Designing a minibinder against prefoldin

The target is prefoldin from Dacrymycetaceae, possibly a single domain of it.

Target sequence: MSGLSDDTLHKVLQQIQARTVAAQRELSLVRAQIAASERARKISQLTSGEISALPEGEVVRVYRGVGKMFVQEPRKVMERSLEVQEKDIEEELQALNKKAKRLEDEYQRTQGQLRDIFHSQQQS

Starting binder sequence: GSDDAVDRVWKQMDGAFILAEIPGEPASDLIERLRRFRSKILDELEEDMSPEEAAEMREAVSEYLDELEEELTS

All structures and binding effects described here are computed rather than measured, and would need confirming by experiment.

1. Q: Ala20, on the binder's strand, rests against target Leu54. What does Ala20→Ile do? A: Predicted binding is essentially unchanged, and the starting design remains the parent sequence. Isoleucine reaches target Glu50, Ile51 and Val60 as well as Leu54, but binder Ile22 and Pro23 lose their contacts with target Pro55 and Val59. The gains and losses may cancel.

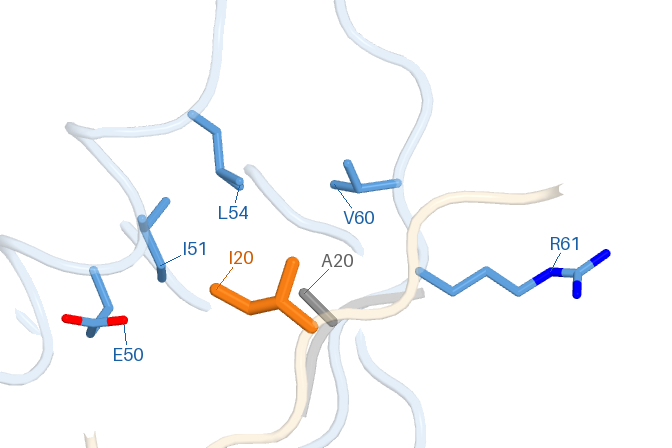
Ala20→Ile, with the old side chain in gray, the new one in orange, and target Glu50, Ile51, Leu54, Val60 and Arg61 in blue. Dashes in these pictures mark polar contacts in a single prediction; the description keeps to bonds found in a majority of the models.

2. Q: Glu44, in the binder's second helix, lies against target Lys42. How does Glu44→Val fare? A: Predicted binding is stronger, and this mutant becomes the parent sequence. Valine contacts target Arg39, Lys42 and Ile43, while binder Glu47 gains a salt bridge to Lys42. A small nonpolar group probably suits Ile43 and the hydrocarbon stems of the two basic residues.

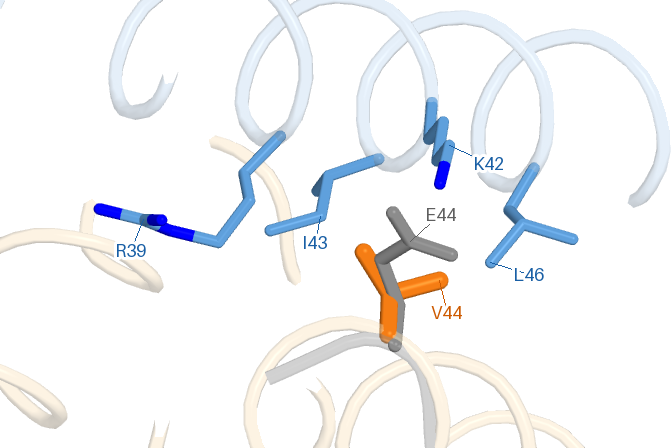
Glu44→Val beside target Arg39, Lys42, Ile43 and Leu46.

3. Q: In the same helix, Lys40 touches target Leu46 and pairs with target Glu50, while Ile41 meets target Ile43. What follows from Lys40→Gly/Ile41→Phe? A: The mutant scores below the parent sequence and is dropped. Phenylalanine still meets Ile43, but glycine gives up the salt bridge and most contact with Leu46. Binder Tyr64 also loses its hydrogen bond to target Lys68. Glycine may loosen the helix too, though neither substitution is tested alone.

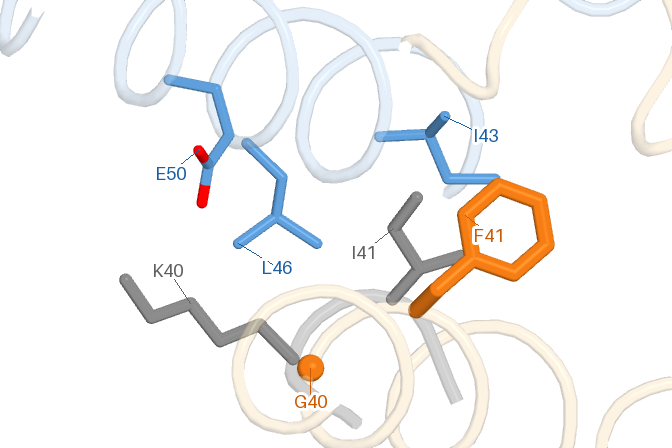
Lys40→Gly/Ile41→Phe with target Ile43, Leu46 and Glu50.

4. Q: Binder loop residues Gly15 and Phe17 make backbone hydrogen bonds to target Gly65, and Gly15 also bonds to target Arg64. Tyr64, in the binder's third helix, bonds to target Lys68 and, like Phe17, touches target Phe70. What is the effect of Gly15→Asn/Phe17→Asp/Tyr64→His? A: The predicted effect is positive, and all three are carried forward. Asp17 retains the Gly65 and Phe70 contacts, His64 keeps Lys68 but leaves Phe70, and Asn15 only grazes Arg64 and Gly65. These contacts do not explain the gain. Asparagine and aspartate often suit turns, but no single substitution can be credited.

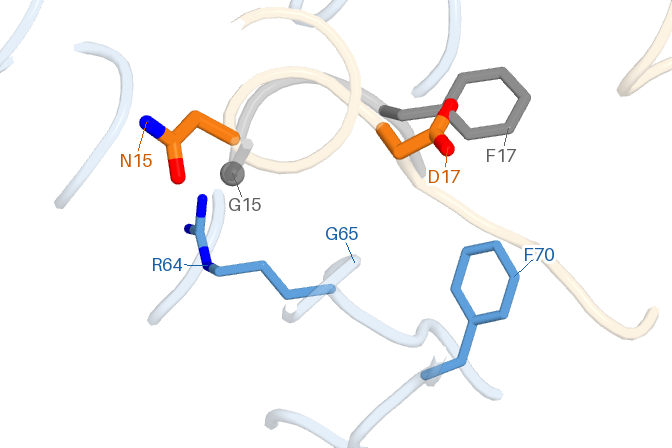
Gly15→Asn/Phe17→Asp near target Arg64, Gly65 and Phe70.

5. Q: Binder Asp17 contacts target Gly65 and Phe70. In the binder's second helix, Phe37 covers target Leu46, Thr47 and Glu50, and Leu45 meets target Ile43. What happens with Asp17→Leu/Phe37→Lys/Leu45→Glu? A: Predicted binding is much weaker, so the parent sequence stays. No reliable bound arrangement emerges, leaving the new contacts unknown. Placing charges against a largely nonpolar stretch of target helix is a plausible cause, although the loop substitution may contribute.

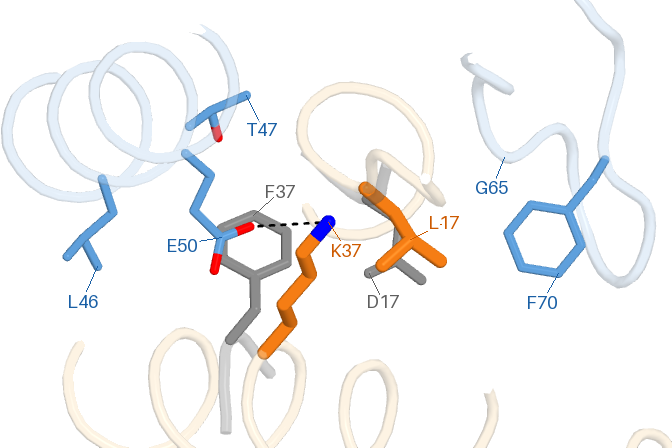
Asp17→Leu/Phe37→Lys with target Leu46, Thr47, Glu50, Gly65 and Phe70.

6. Q: Binder loop residue Pro23 sits against target Val59, and Leu68 in the third helix just brushes target Phe70. How does Pro23→Ser/Leu68→Phe compare? A: It scores about level with the parent sequence and is not adopted. Serine keeps the Val59 contact and adds a backbone hydrogen bond to it, and phenylalanine settles against Phe70. Binder Glu21 stops packing against target Tyr63, which may offset these additions.

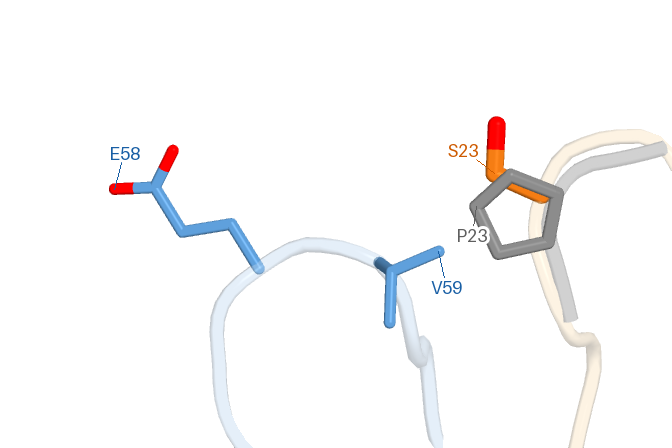
Pro23→Ser beside target Glu58 and Val59.

7. Q: Ile22, just past the binder's strand, lies against target Leu54 and Pro55. What does Ile22→Pro do? A: It is predicted to weaken binding and is discarded. Proline leaves both partners and only skims target Val60. Its ring, tied back to the backbone, probably cannot reach the nonpolar patch that isoleucine covers.

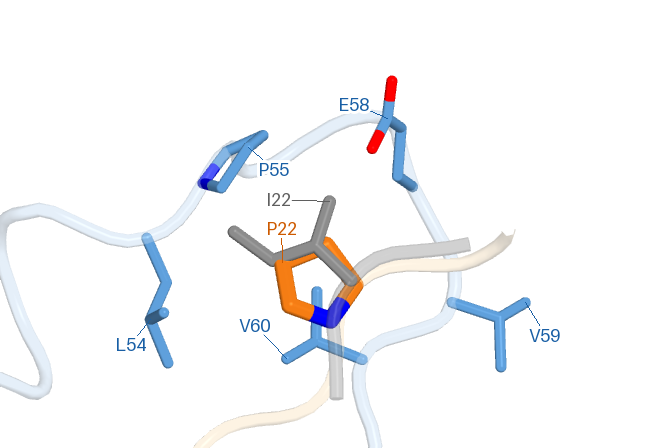
Ile22→Pro among target Leu54, Pro55, Glu58, Val59 and Val60.

8. Q: Binder Asp17 meets target Gly65 and Phe70, while Arg33 in the second helix scarcely reaches target Leu54. What comes of Asp17→Glu/Arg33→Gln? A: The mutant scores far below the parent sequence, which is retained. Glutamate preserves the contacts of aspartate, and Gln33 has no lasting partner. Elsewhere, binder Ile22 loses target Pro55, and binder His64 loses its hydrogen bond to target Lys68. The binder may sit differently as a whole, and either substitution could be responsible.

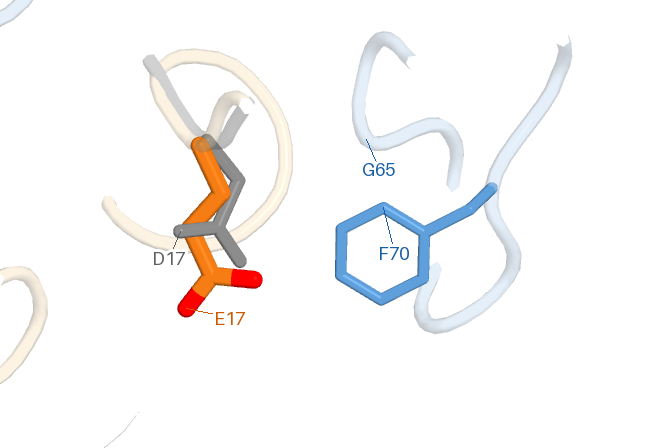
Asp17→Glu next to target Gly65 and Phe70.

9. Q: Binder strand residue Leu19 pairs with the backbone of target Tyr63 and touches target Phe70, which Leu34 in the second helix only grazes. How does Leu19→Val/Leu34→Ile fare? A: The predicted effect is negative, and neither is kept. Valine holds both contacts and adds packing against Tyr63, but binder Glu21 loses its own packing there, and Ile34 has no stable target contact. Branching close to the backbone may fit less well at one or both positions.

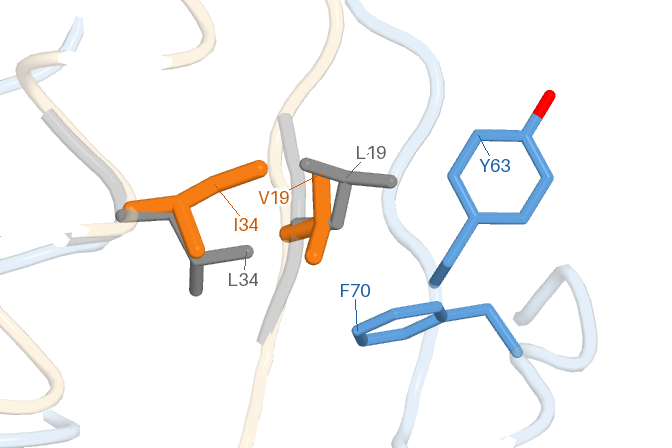
Leu19→Val/Leu34→Ile with target Tyr63 and Phe70.

10. Q: Binder loop residue Asp17 bonds to target Gly65 and rests on target Phe70. What does Asp17→Leu do alone? A: Predicted binding is weaker, so aspartate stays. Leucine keeps the backbone bond but loses Phe70, despite being more hydrophobic. A short polar side chain may better support the shape of this loop.

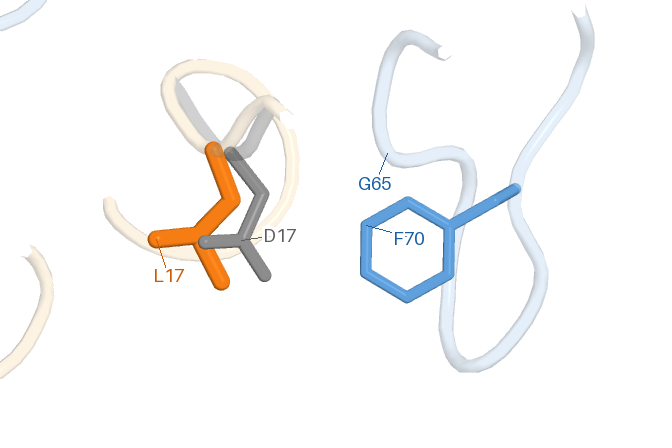
Asp17→Leu beside target Gly65 and Phe70.

11. Q: Asp48, in the binder's second helix, forms a salt bridge with target Arg39, while Glu56 in the third has no regular target contact. What follows from Asp48→Gly/Glu56→Leu? A: The mutant scores above the parent sequence and replaces it. Glycine hardly reaches Arg39, Leu56 stays off the target, and binder Trp10 gains a contact with target Gly67. The salt bridge appears dispensable, but local contacts do not explain the gain, and the two substitutions cannot be separated.

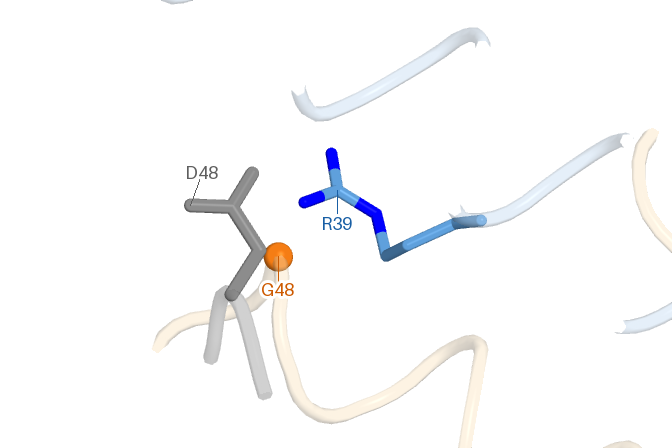
Asp48→Gly near target Arg39.

12. Q: In the binder's loops, Asp14 hydrogen-bonds to the backbone of target Gly67, and Ile22 covers target Leu54 and Pro55. What is the effect of Asp14→Ala/Ile22→Pro? A: The pair is predicted to weaken binding and is set aside. Alanine trades the hydrogen bond for contact with target Val66, and proline merely brushes target Val60. Binder Lys40 gains a salt bridge to target Glu50, while binder Glu21 loses packing against target Tyr63. Given mutant 7, proline could account for the decline.

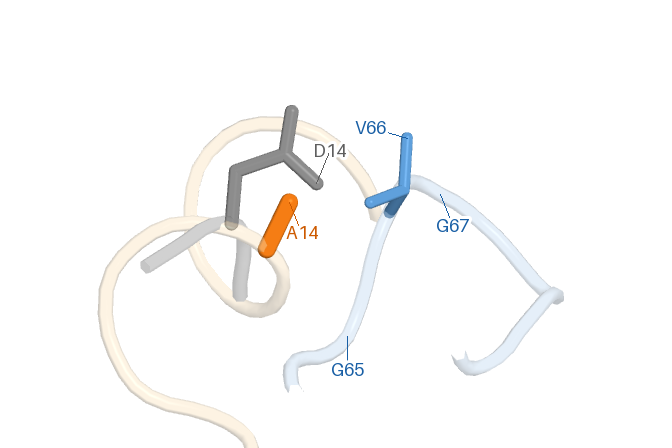
Asp14→Ala alongside target Gly65, Val66 and Gly67.

13. Q: Binder Asp14 and Ile22 have those same partners, and Asp17 meets target Gly65 and Phe70. How does Asp14→Ala/Asp17→Met/Ile22→Pro compare? A: The predicted effect is strongly negative, and the parent sequence stands. Methionine keeps the Gly65 bond but loses Phe70, while Ala14 and Pro22 make only glancing contacts. Binder Ile18, Glu21 and His64 also lose interactions. Only methionine distinguishes this from mutant 12, suggesting again that the loop prefers aspartate at position 17.

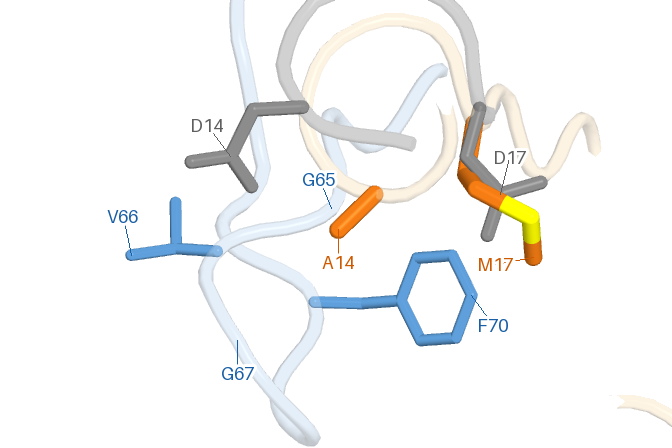
Asp14→Ala/Asp17→Met with target Gly65, Val66, Gly67 and Phe70.

14. Q: Binder Ile22 still contacts target Leu54 and Pro55 in the parent sequence carrying Gly48 and Leu56. What does Ile22→Pro alone do here? A: Predicted binding is weaker, and isoleucine is retained. Proline only skims target Val59 and Val60, and binder Glu21 loses packing against target Tyr63. A new backbone bond between binder Asn15 and target Gly65 apparently cannot make up for the lost nonpolar contact.

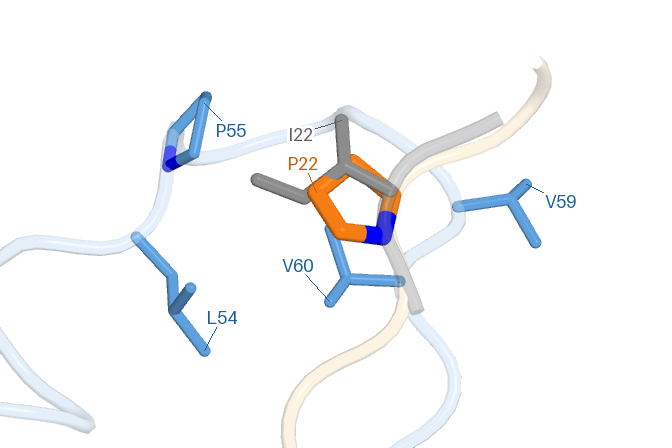
Ile22→Pro near target Leu54, Pro55, Val59 and Val60.

15. Q: Trp10, in the binder's first helix, lies against target Gly67 and Lys68, and Lys40 in the second touches target Leu46. What happens with Trp10→Tyr/Lys40→Ile? A: This mutant scores below the parent sequence and is not kept. Both new side chains retain those partners, but hydrogen bonds from binder Asp14 to target Gly67 and from binder Ala16 to target Thr47 disappear. Either substitution may shift that binder loop indirectly.

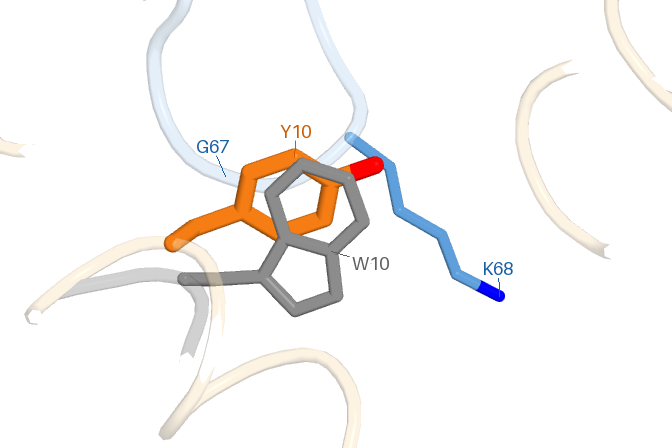
Trp10→Tyr beside target Gly67 and Lys68.

16. Q: Binder Trp10 contacts target Gly67 and Lys68, whereas Met13 and Ala27, in the binder's first and second helices, have no consistent target partners. What comes of Trp10→Phe/Met13→Ala/Ala27→Pro? A: The predicted effect is negative, leaving the parent sequence in place. Phe10 loses hold of the target, Ala13 meets target Ile43, and Pro27 stays clear. Binder Asn15 gains a bond to target Arg64, but binder Asp14 and Ala16 lose their hydrogen bonds, and Leu19 its packing against target Tyr63. The resemblance to mutant 15 suggests that tryptophan steadies the loop, although neither mutant isolates it.

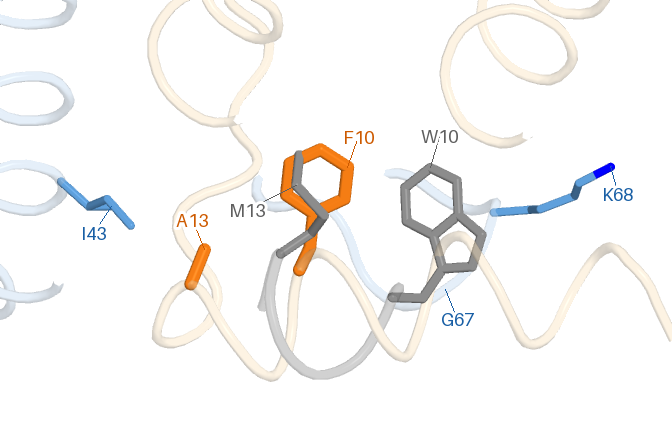
Trp10→Phe/Met13→Ala with target Ile43, Gly67 and Lys68.

The best design overall is mutant 11, which carries Gly15→Asn/Phe17→Asp/Glu44→Val/Asp48→Gly/Glu56→Leu/Tyr64→His. Its predicted binding is much stronger than that of the starting design, and its interface is modelled with confidence.

Final binder sequence: GSDDAVDRVWKQMDNADILAEIPGEPASDLIERLRRFRSKILDVLEEGMSPEEAALMREAVSEHLDELEEELTS

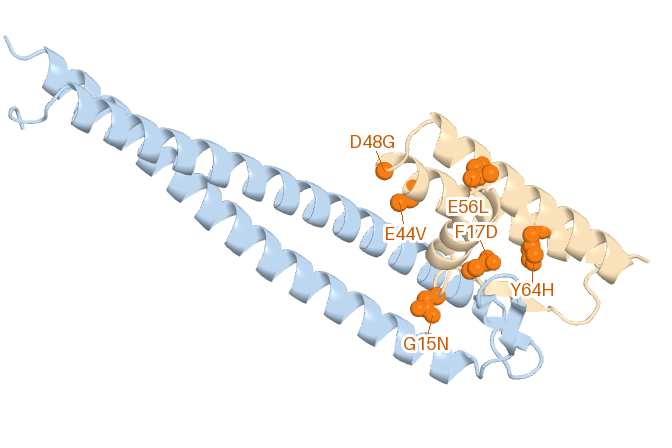
The whole final complex, with the target in pale blue, the binder in pale orange and side chains that differ from the start as orange spheres.

The predictions favor a binder that pairs with the target's strand, through backbone bonds from binder Asp17, Leu19 and Glu21 to target Gly65, Tyr63 and Arg61. Glu21 adds a salt bridge to Arg61. Nonpolar binder residues complete this segment, with Ile18 against target Ile51 and Met78, Ala20 against Leu54, and Ile22 against Leu54 and Pro55.

Along the target helix from Arg39 to Glu50, they favor hydrophobic side chains at binder positions 37, 41, 44 and 45, with binder Glu47 pairing with target Lys42. Valine at 44 is the only gain traced to a single substitution. The target loop at Gly67 and Lys68 is met by the binder's large aromatic Trp10, hydrogen bonds from Asp14 and His64, and a salt bridge from Glu67.

The predictions disfavor proline at binder position 22 and leucine or methionine in place of Asp17. With less certainty, because the substitutions come in groups, they also disfavor glutamate at 17, charges at 37 and 45, and replacing Trp10 or Lys40. Extra contacts at 20, 23 and 68 bring no predicted benefit, possibly because others are lost.